# Reshaping an antibody against a cysteine methyltransferase

The antibody covered a helical face of a cysteine methyltransferase from Actinomycetota, along with the adjoining loop and a patch near the amino terminus. The binder was an Fv, the paired heavy and light variable domains. All structures and binding effects described here were inferred by computation, and none was observed experimentally.

Target sequence, possibly a single domain: MTSVDVVDRIPPGRVMACGDIAEWLGAGGPRQVGTALARYGGAVAWWRVVRSDGGFLAGHEREALANYREEGTPLRPDGGRIDMARARWWPPEDSTAE

Starting binder: VH: QVQLKESGPGLVAPSQSLSITCTVSGFSLTSPFHHWVRQPPGKGLEWLGVISSDGETIYNSALMSRVSISKDNSKSQVFLKMKSLQTDDTAMYYCARPSDRPSPPDDNIAYWGQGTSVTVSS VL: QAVVTQESALTTSPGETVTLTCRSSTGIRKKRSSVNWVQEKPDHLFTGLIGGTNNRVPGVPARFSGSLIGDKAALTITGAQTEDEAIYFCALLIDDDTVFGGGTKLTVL

Backbone model:
Amino acid sequence: MTSVDVVDRIPPGRVMACGDIAEWLGAGGPRQVGTALARYGGAVAWWRVVRSDGGFLAGHEREALANYREEGTPLRPDGGRIDMARARWWPPEDSTAE
Amino acid sequence: QVQLKESGPGLVAPSQSLSITCTVSGFSLTSPFHHWVRQPPGKGLEWLGVISSDGETIYNSALMSRVSISKDNSKSQVFLKMKSLQTDDTAMYYCARPSDRPSPPDDNIAYWGQGTSVTVSS
Amino acid sequence: QAVVTQESALTTSPGETVTLTCRSSTGIRKKRSSVNWVQEKPDHLFTGLIGGTNNRVPGVPARFSGSLIGDKAALTITGAQTEDEAIYFCALLIDDDTVFGGGTKLTVL
Repeated sequence: MTSVDVVDRIPPGRVMACGDIAEWLGAGGPRQVGTALARYGGAVAWWRVVRSDGGFLAGHEREALANYREEGTPLRPDGGRIDMARARWWPPEDSTAE
Repeated sequence: QVQLKESGPGLVAPSQSLSITCTVSGFSLTSPFHHWVRQPPGKGLEWLGVISSDGETIYNSALMSRVSISKDNSKSQVFLKMKSLQTDDTAMYYCARPSDRPSPPDDNIAYWGQGTSVTVSS
Repeated sequence: QAVVTQESALTTSPGETVTLTCRSSTGIRKKRSSVNWVQEKPDHLFTGLIGGTNNRVPGVPARFSGSLIGDKAALTITGAQTEDEAIYFCALLIDDDTVFGGGTKLTVL
């Protein structure tokens, strides 16, 4: 299972940090996860992967924000980052189904 | 505008190591990715790996034990090293990189160097 | 592991529309597909045309477009030009490896 497989499972309106993905996979670190996902670009829901502080993908904030509005993703009051307390998601342990 | 130029040894003996340098000019030093790709004579392209702006690497899973990619941002250079070369490692070797900040985010393989020929012969 | 297959050769004429295809032995997943198209001209002159399945590289003529058609990736040249005679490679991102197809030689007569 790869970082892309984890991202495909994140529901609309929810997010994971790169470090969460690395921890769930049990391998690599947040930078390596970010590097692998960046190569997929628009082929993955890249906006659902954020910094641990809820920061958006640098250089793509406008595109990310449009997706958050469409999906109803909780934002902090300033609108500049994700409300991680409400939006952070973690895959179920027995998630071997598609 | 953007230019990549590979420089390598030309001829390598079997079982020896290969080092190739890609010198990059005409764009930002914070380039997100640099790829290495090779093409054996009369055959198709084979991807060797990629290095990110942060120095993180991903290698072709079939070759990862023999391939190493590194860079020196101060010299605008990216390096390919391969060990334990055999005659079937004979190829043209290319470095390549994406366009600047595509939208949406994308690792396209936009700009390629002219390539450098490496022959592995005893 | 995965094999990426392209037509070995295609012939078209100036002004015609031609479509090149790219297929993976493990299938192309629409949600996870990231397809690159690269052009090779003599002598070993490589340039990227399309990334992310359908995003033209800046400076690439508008006649080049990328898409997914059924279980294949496609590069369409609308109104082919004589200078489009070249070898075209697709590349797929499969389990974090980039995998190139064998290339299609396009002849424009």

Numbering runs sequentially along each chain. Binder residues are marked heavy or light, and unmarked residues belong to the target. Each mutant was built on the baseline, the best design up to that point, and compared with it.

## Mutant 1

In heavy Ser52Ala + heavy Asp106Gly + light Ser34Val, the original heavy residues only grazed the target, heavy Ser52 at Thr35 and heavy Asp106 at Ala38 and Gly41. Light Ser34 lay against Tyr40. Our calculations indicated that the combination was roughly neutral toward complex formation, so the baseline stayed. The valine kept the contact with Tyr40, and the heavy positions remained peripheral.

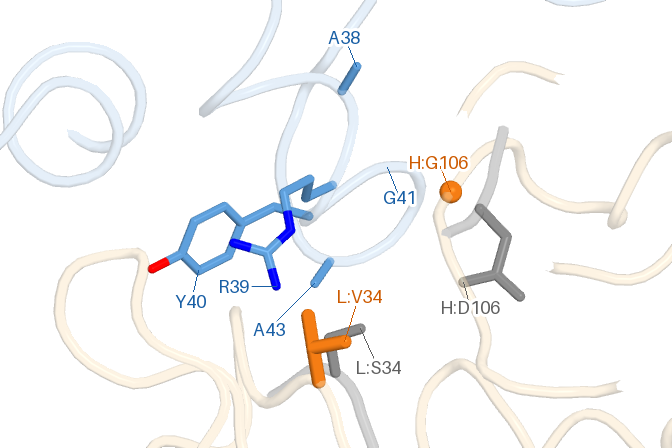
Light Ser34Val and heavy Asp106Gly near Ala38, Arg39 and Tyr40, with old side chains gray, new ones orange and target residues blue. Throughout, dashed lines are the polar contacts of just the one model drawn; the text counts only contacts that most of the models share.

## Mutant 2

Heavy Asp54Thr + heavy Pro105Leu + light Ser34Thr came next. Heavy Asp54 brushed Arg31, and light Ser34 met Tyr40. Heavy Pro105, in CDR-H3, rested on Trp46, Leu57 and His60 and shared a backbone hydrogen bond with Gly42. The replacements likely left complex formation about the same and were not kept. The leucine preserved that bond and light Thr34 still met Tyr40. Heavy Asp107 lost its salt bridge to Arg39, perhaps offset by heavy Pro104 settling against His60.

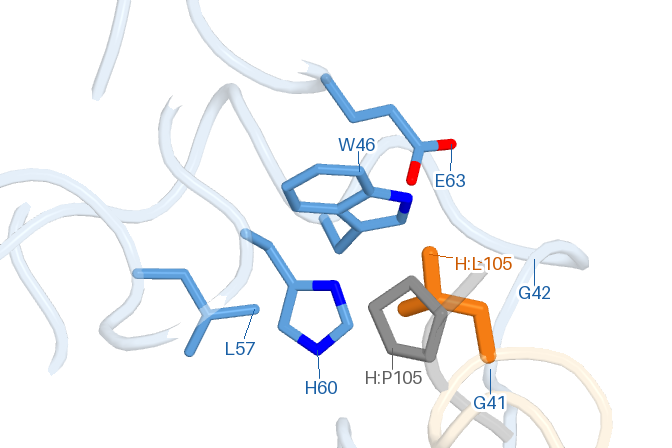
Heavy Pro105Leu beside Gly42, Trp46, Leu57 and His60.

## Mutant 3

Heavy Arg101Tyr + light Arg29Lys + light Lys31Arg altered two arginines with no stable partner and a lysine that skimmed Asp8 and Ala43. Introduced into this binder, the set was predicted to be about neutral for binding, and the baseline stood. The tyrosine reached Gly59 to no evident benefit, while the light-chain swaps conserved charge and stayed marginal.

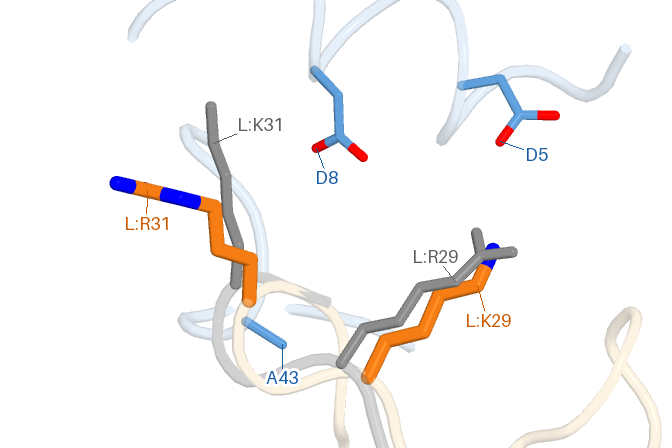
Light Lys31Arg and light Arg29Lys near Asp5, Asp8 and Ala43.

## Mutant 4

In heavy Ser103Arg + light Arg32Ser + light Asp96Leu, heavy Ser103 had only approached Glu63. Light Arg32 had formed a salt bridge with Asp8, and light Asp96 had hydrogen-bonded to Arg39 and Tyr40. Under these replacements, predicted affinity fell sharply. The complex could not be modelled reliably. Removing polar partners from both light-chain loops was a plausible cause, though the individual effects were inseparable.

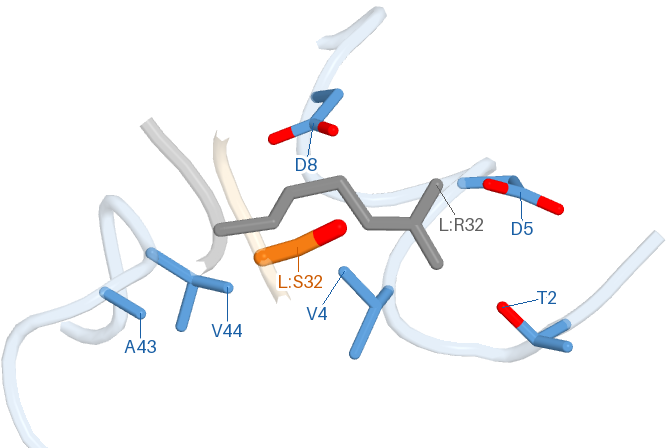
Light Arg32Ser near Val4, Asp5 and Asp8.

## Mutant 5

Heavy Ser52Tyr + heavy Glu56Gln + heavy Pro105Thr changed the serine near Thr35, the glutamate salt-bridged to Arg31 and the proline against Trp46. Against the baseline, this variant lost heavily on computed affinity, and its placement was uncertain. Alanine at heavy 52 and leucine at heavy 105 had been tolerated, so neither original side chain seemed essential. Crowding by the tyrosine or loss of the negative charge might have been responsible.

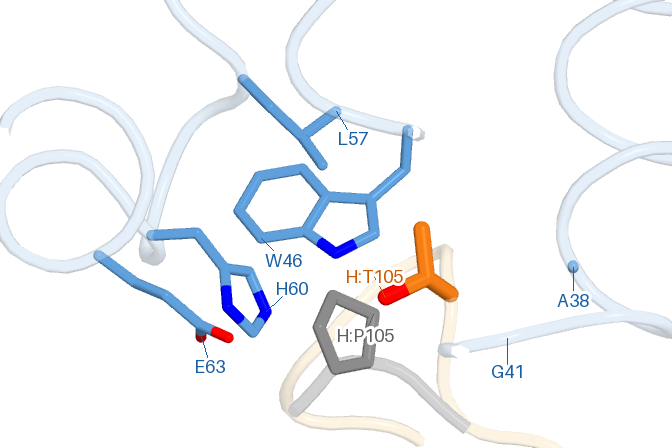
Heavy Pro105Thr near Trp46, Leu57 and His60.

## Mutant 6

In heavy Pro104Leu + light Ser34Val + light Asp95Gly, the proline had skirted Gly42, Trp46, His60 and Glu63. The serine lay against Tyr40, which the CDR-L3 aspartate just reached. This mutant was predicted to be a stronger binder and became the baseline, carrying all three replacements forward.

Light Gly95 made a backbone hydrogen bond to Tyr40, while light Asp96 gave up its own. Light Val34 stayed against the ring, and heavy Leu104 had no lasting contact. Glycine's flexibility may have let the loop fit Tyr40 better, but no replacement was tested alone.

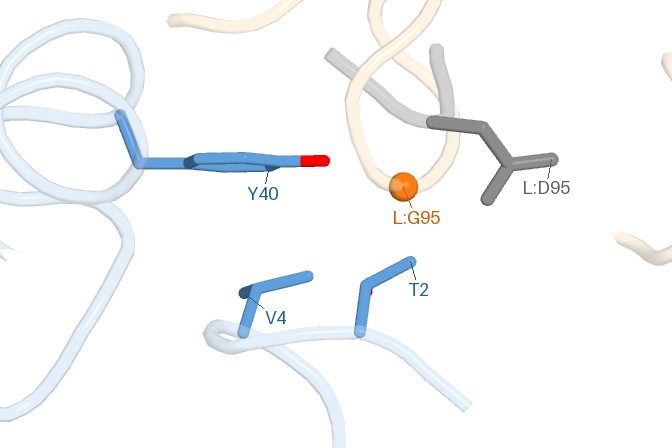
Light Asp95Gly beside Tyr40, with Thr2 and Val4.

## Mutant 7

Heavy Phe33Leu + light Arg29Tyr replaced a CDR-H1 ring lying on Thr35 and Arg39. It also replaced an arginine that, in the new baseline, paired with Asp8, leaned on Tyr40 and hydrogen-bonded to the Ala43 backbone. Our calculations indicated that the pair strongly disfavored complex formation. The binder shifted, and the tyrosine reproduced none of the arginine's contacts. The leucine still reached Arg39, but the heavy Asp107 salt bridge disappeared. Losing either the ring or the charge could have mattered.

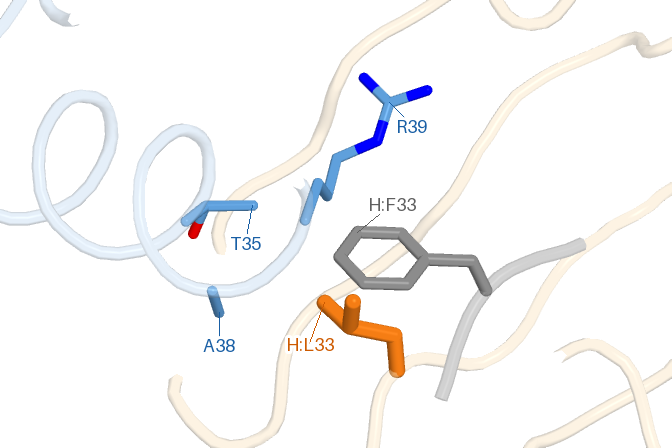
Heavy Phe33Leu near Thr35, Ala38 and Arg39.

## Mutant 8

Heavy Phe33Tyr + heavy Thr57Glu added a hydroxyl to the ring on Thr35 and Arg39 and replaced a threonine at the fringe of Gln32. The change likely disfavored complex formation by a wide margin. The tyrosine hydrogen-bonded to the Thr35 backbone and the glutamate stayed peripheral, but heavy Asp107 again lost its salt bridge. The hydroxyl may have disturbed the fit around Arg39, although mutant 2 had tolerated losing that bridge.

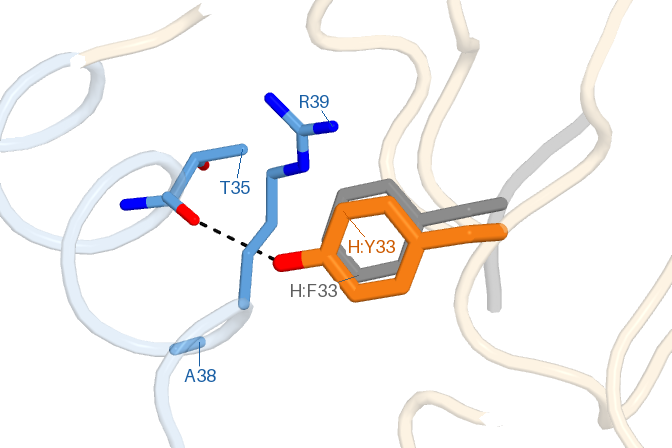
Heavy Phe33Tyr alongside Thr35, Ala38 and Arg39.

## Mutant 9

Heavy Phe33Asn + heavy Glu56Gln + light Leu93Val involved the same ring, the glutamate lying on Arg31 and Thr35, and a CDR-L3 leucine against Arg39 and Tyr40. In this binder, the combination was a large predicted setback for binding, with no dependable model of the complex. Shrinking two hydrophobic neighbours of Arg39 probably left it poorly enclosed.

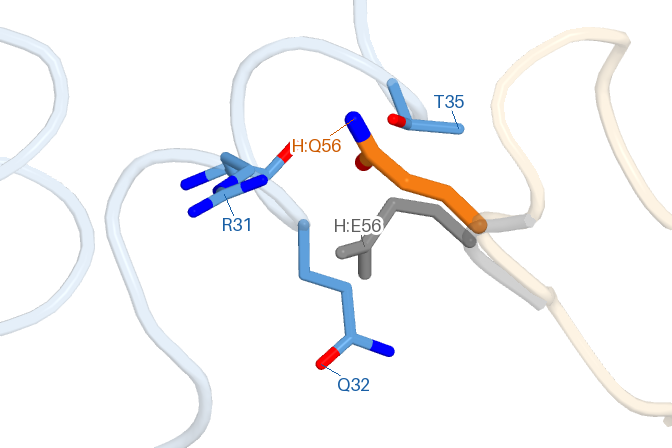
Heavy Glu56Gln near Arg31, Gln32 and Thr35, with the mutant superposed on the earlier design's pose.

## Mutant 10

In light Ser33Leu + light Leu93Arg, the serine had hydrogen-bonded to the Tyr40 backbone and the leucine had pressed against Arg39 and Tyr40. Computed affinity went down steeply, and no convincing arrangement emerged. An arginine beside Arg39 would be expected to repel it, and the new leucine had no hydroxyl for the bond.

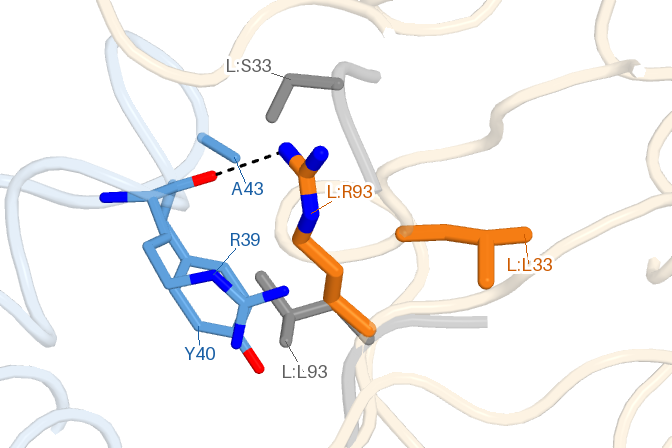
Light Leu93Arg and light Ser33Leu near Arg39, Tyr40 and Ala43.

## Mutant 11

Heavy Ile58Pro + light Leu93Arg + light Gly95Leu replaced the isoleucine covering Thr35 and Ala36, the leucine at Arg39 and Tyr40, and the glycine bonded to Tyr40. This variant lost badly to the baseline on predicted affinity and could not be positioned with confidence. Besides the likely charge repulsion, proline might have distorted CDR-H2, and leucine might have restricted the CDR-L3 backbone.

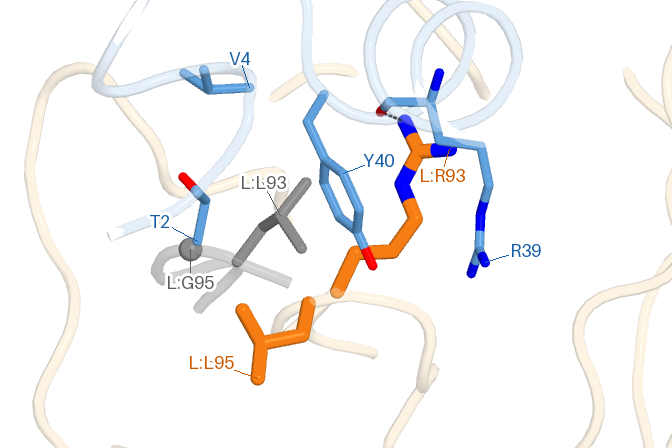
Light Leu93Arg and light Gly95Leu near Arg39 and Tyr40.

## Mutant 12

Light Arg29Asn + light Leu93Met + light Ile94Asn changed the arginine spanning Asp8, Tyr40 and Ala43, the leucine at Arg39 and Tyr40, and an isoleucine grazing Tyr40. The mutant was modelled as a much weaker binder, without a trustworthy binding geometry. Asparagine lacked the charge and reach to pair with Asp8, and flexible methionine may have fitted less snugly than leucine.

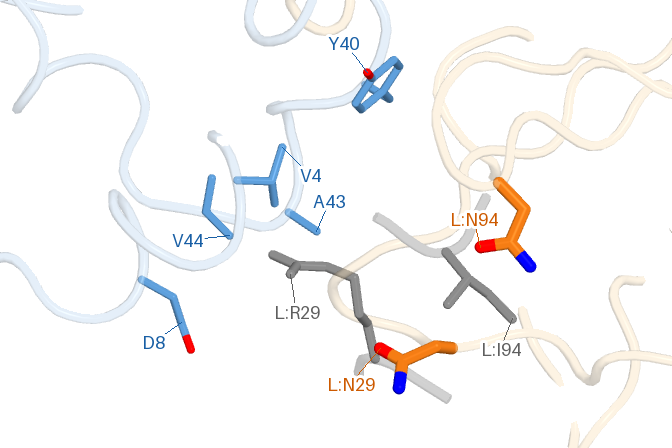
Light Arg29Asn and light Ile94Asn near Asp8, Tyr40 and Ala43.

## Mutant 13

Heavy Ser103Pro + heavy Asp106Gly altered two CDR-H3 residues with no persistent target contact. Our calculations indicated that the pair favored complex formation, and both replacements entered the baseline.

The proline stayed clear of the target, and the glycine only brushed Ala38, Arg39 and Gly41. However, heavy Asp107 gained a backbone hydrogen bond with Arg39, heavy Asp54 gained one with Arg31, and heavy Phe33 moved from Thr35 to Ala38. The benefit probably came through loop shape. Since the same glycine had appeared in the neutral mutant 1, it may have depended on its neighbours.

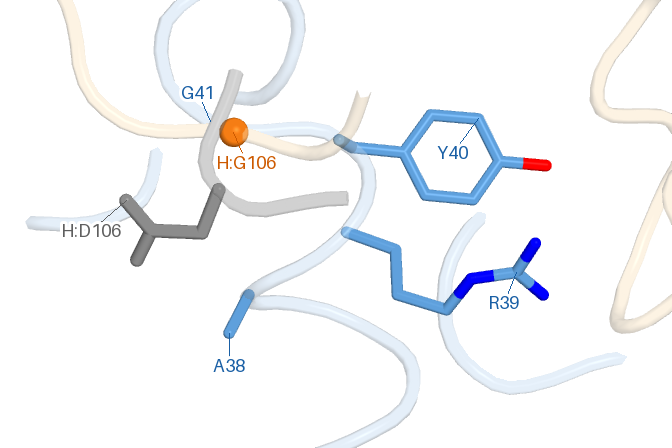
Heavy Asp106Gly near Ala38, Arg39 and Gly41, with the earlier binder superposed on the mutant's pose.

## Mutant 14

In heavy Pro105Ala + heavy Gly106Asn + light Leu93Ile, the proline had skimmed Gly41 and Gly42, the glycine had brushed Ala38, Arg39 and Gly41, and the leucine had supported Arg39 and Tyr40. The set likely disfavored complex formation severely. The isoleucine kept both partners and the asparagine bonded to the Ala38 backbone, but the alanine lost touch and heavy Asp107 lost its backbone bond to Arg39. An altered CDR-H3 conformation was one possible explanation.

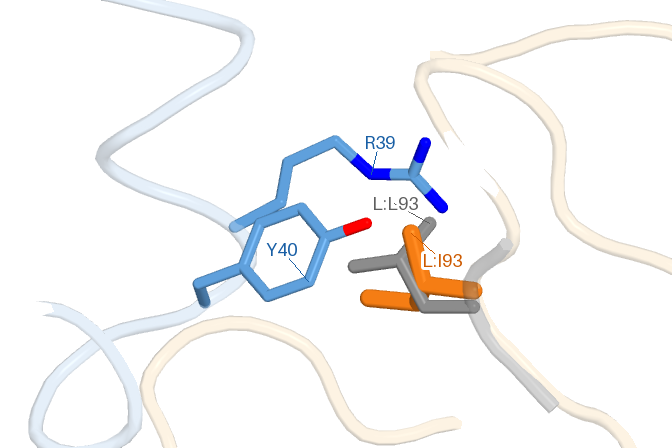
Light Leu93Ile beside Arg39 and Tyr40.

## Mutant 15

Heavy Phe33Leu + light Ser33Thr + light Thr98Glu replaced the ring on Ala38 and Arg39, a serine just reaching Ala43, and a threonine hydrogen-bonded to Arg39. Together they were a major predicted setback for binding. The leucine kept only Arg39, light Thr33 stayed marginal, and the glutamate scarcely met Arg39 despite its complementary charge. Heavy Asp107 lost its backbone bond and close packing there. A new salt bridge from light Arg32 to Asp5 apparently could not compensate.

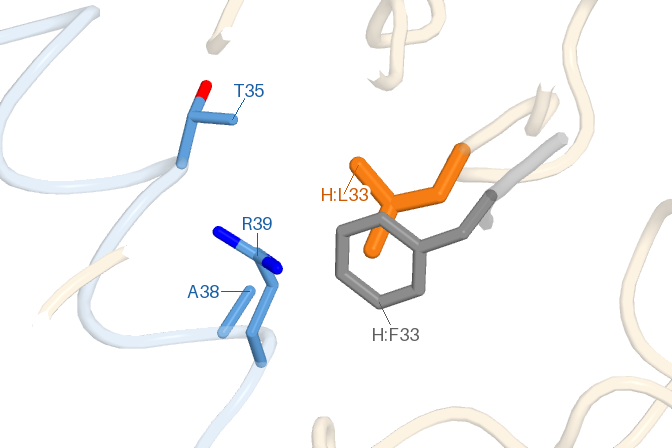
Heavy Phe33Leu against Thr35, Ala38 and Arg39.

## What this target wants from a binder

Mutant 13 was the best design overall, carrying heavy Ser103Pro + heavy Pro104Leu + heavy Asp106Gly + light Ser34Val + light Asp95Gly. It was predicted to bind far better than the start, with moderate confidence in the modelled interface.

Final binder: VH: QVQLKESGPGLVAPSQSLSITCTVSGFSLTSPFHHWVRQPPGKGLEWLGVISSDGETIYNSALMSRVSISKDNSKSQVFLKMKSLQTDDTAMYYCARPSDRPPLPGDNIAYWGQGTSVTVSS VL: QAVVTQESALTTSPGETVTLTCRSSTGIRKKRSVVNWVQEKPDHLFTGLIGGTNNRVPGVPARFSGSLIGDKAALTITGAQTEDEAIYFCALLIGDDTVFGGGTKLTVL

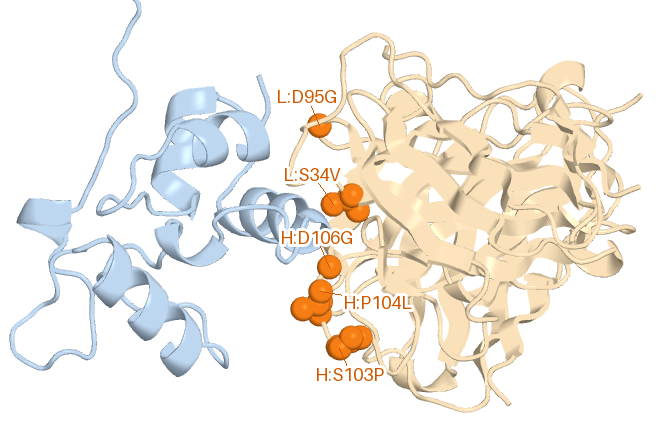
The final complex, with the target pale blue, the binder pale orange and side chains that differ from the start as orange spheres.

The predictions favored enclosing Arg39 with hydrophobic side chains at heavy Phe33, heavy Trp47, heavy Val50 and light Leu93. Heavy Asp107 supplied the countercharge, while light Thr98 and light Asp96 added hydrogen bonds. Tyr40 was suited by light Leu93, a small residue such as valine at light 34, and the backbone of light Gly95. At the edges, the models favored complementary charges, with light Arg29 facing Asp8 and heavy Glu56 facing Arg31, and hydrophobic heavy Ile58 over Thr35 and Ala36.

The predictions argued against replacing heavy Phe33 or light Leu93, even conservatively, against adding positive charge beside Arg39, and against neutralizing those edge residues. Because replacements always came in groups, these cautions remain inferences. Both predicted gains came with a glycine in a CDR3 loop and new backbone hydrogen bonds, suggesting that loop fit around Arg39 and Tyr40 mattered more than extra side-chain contacts.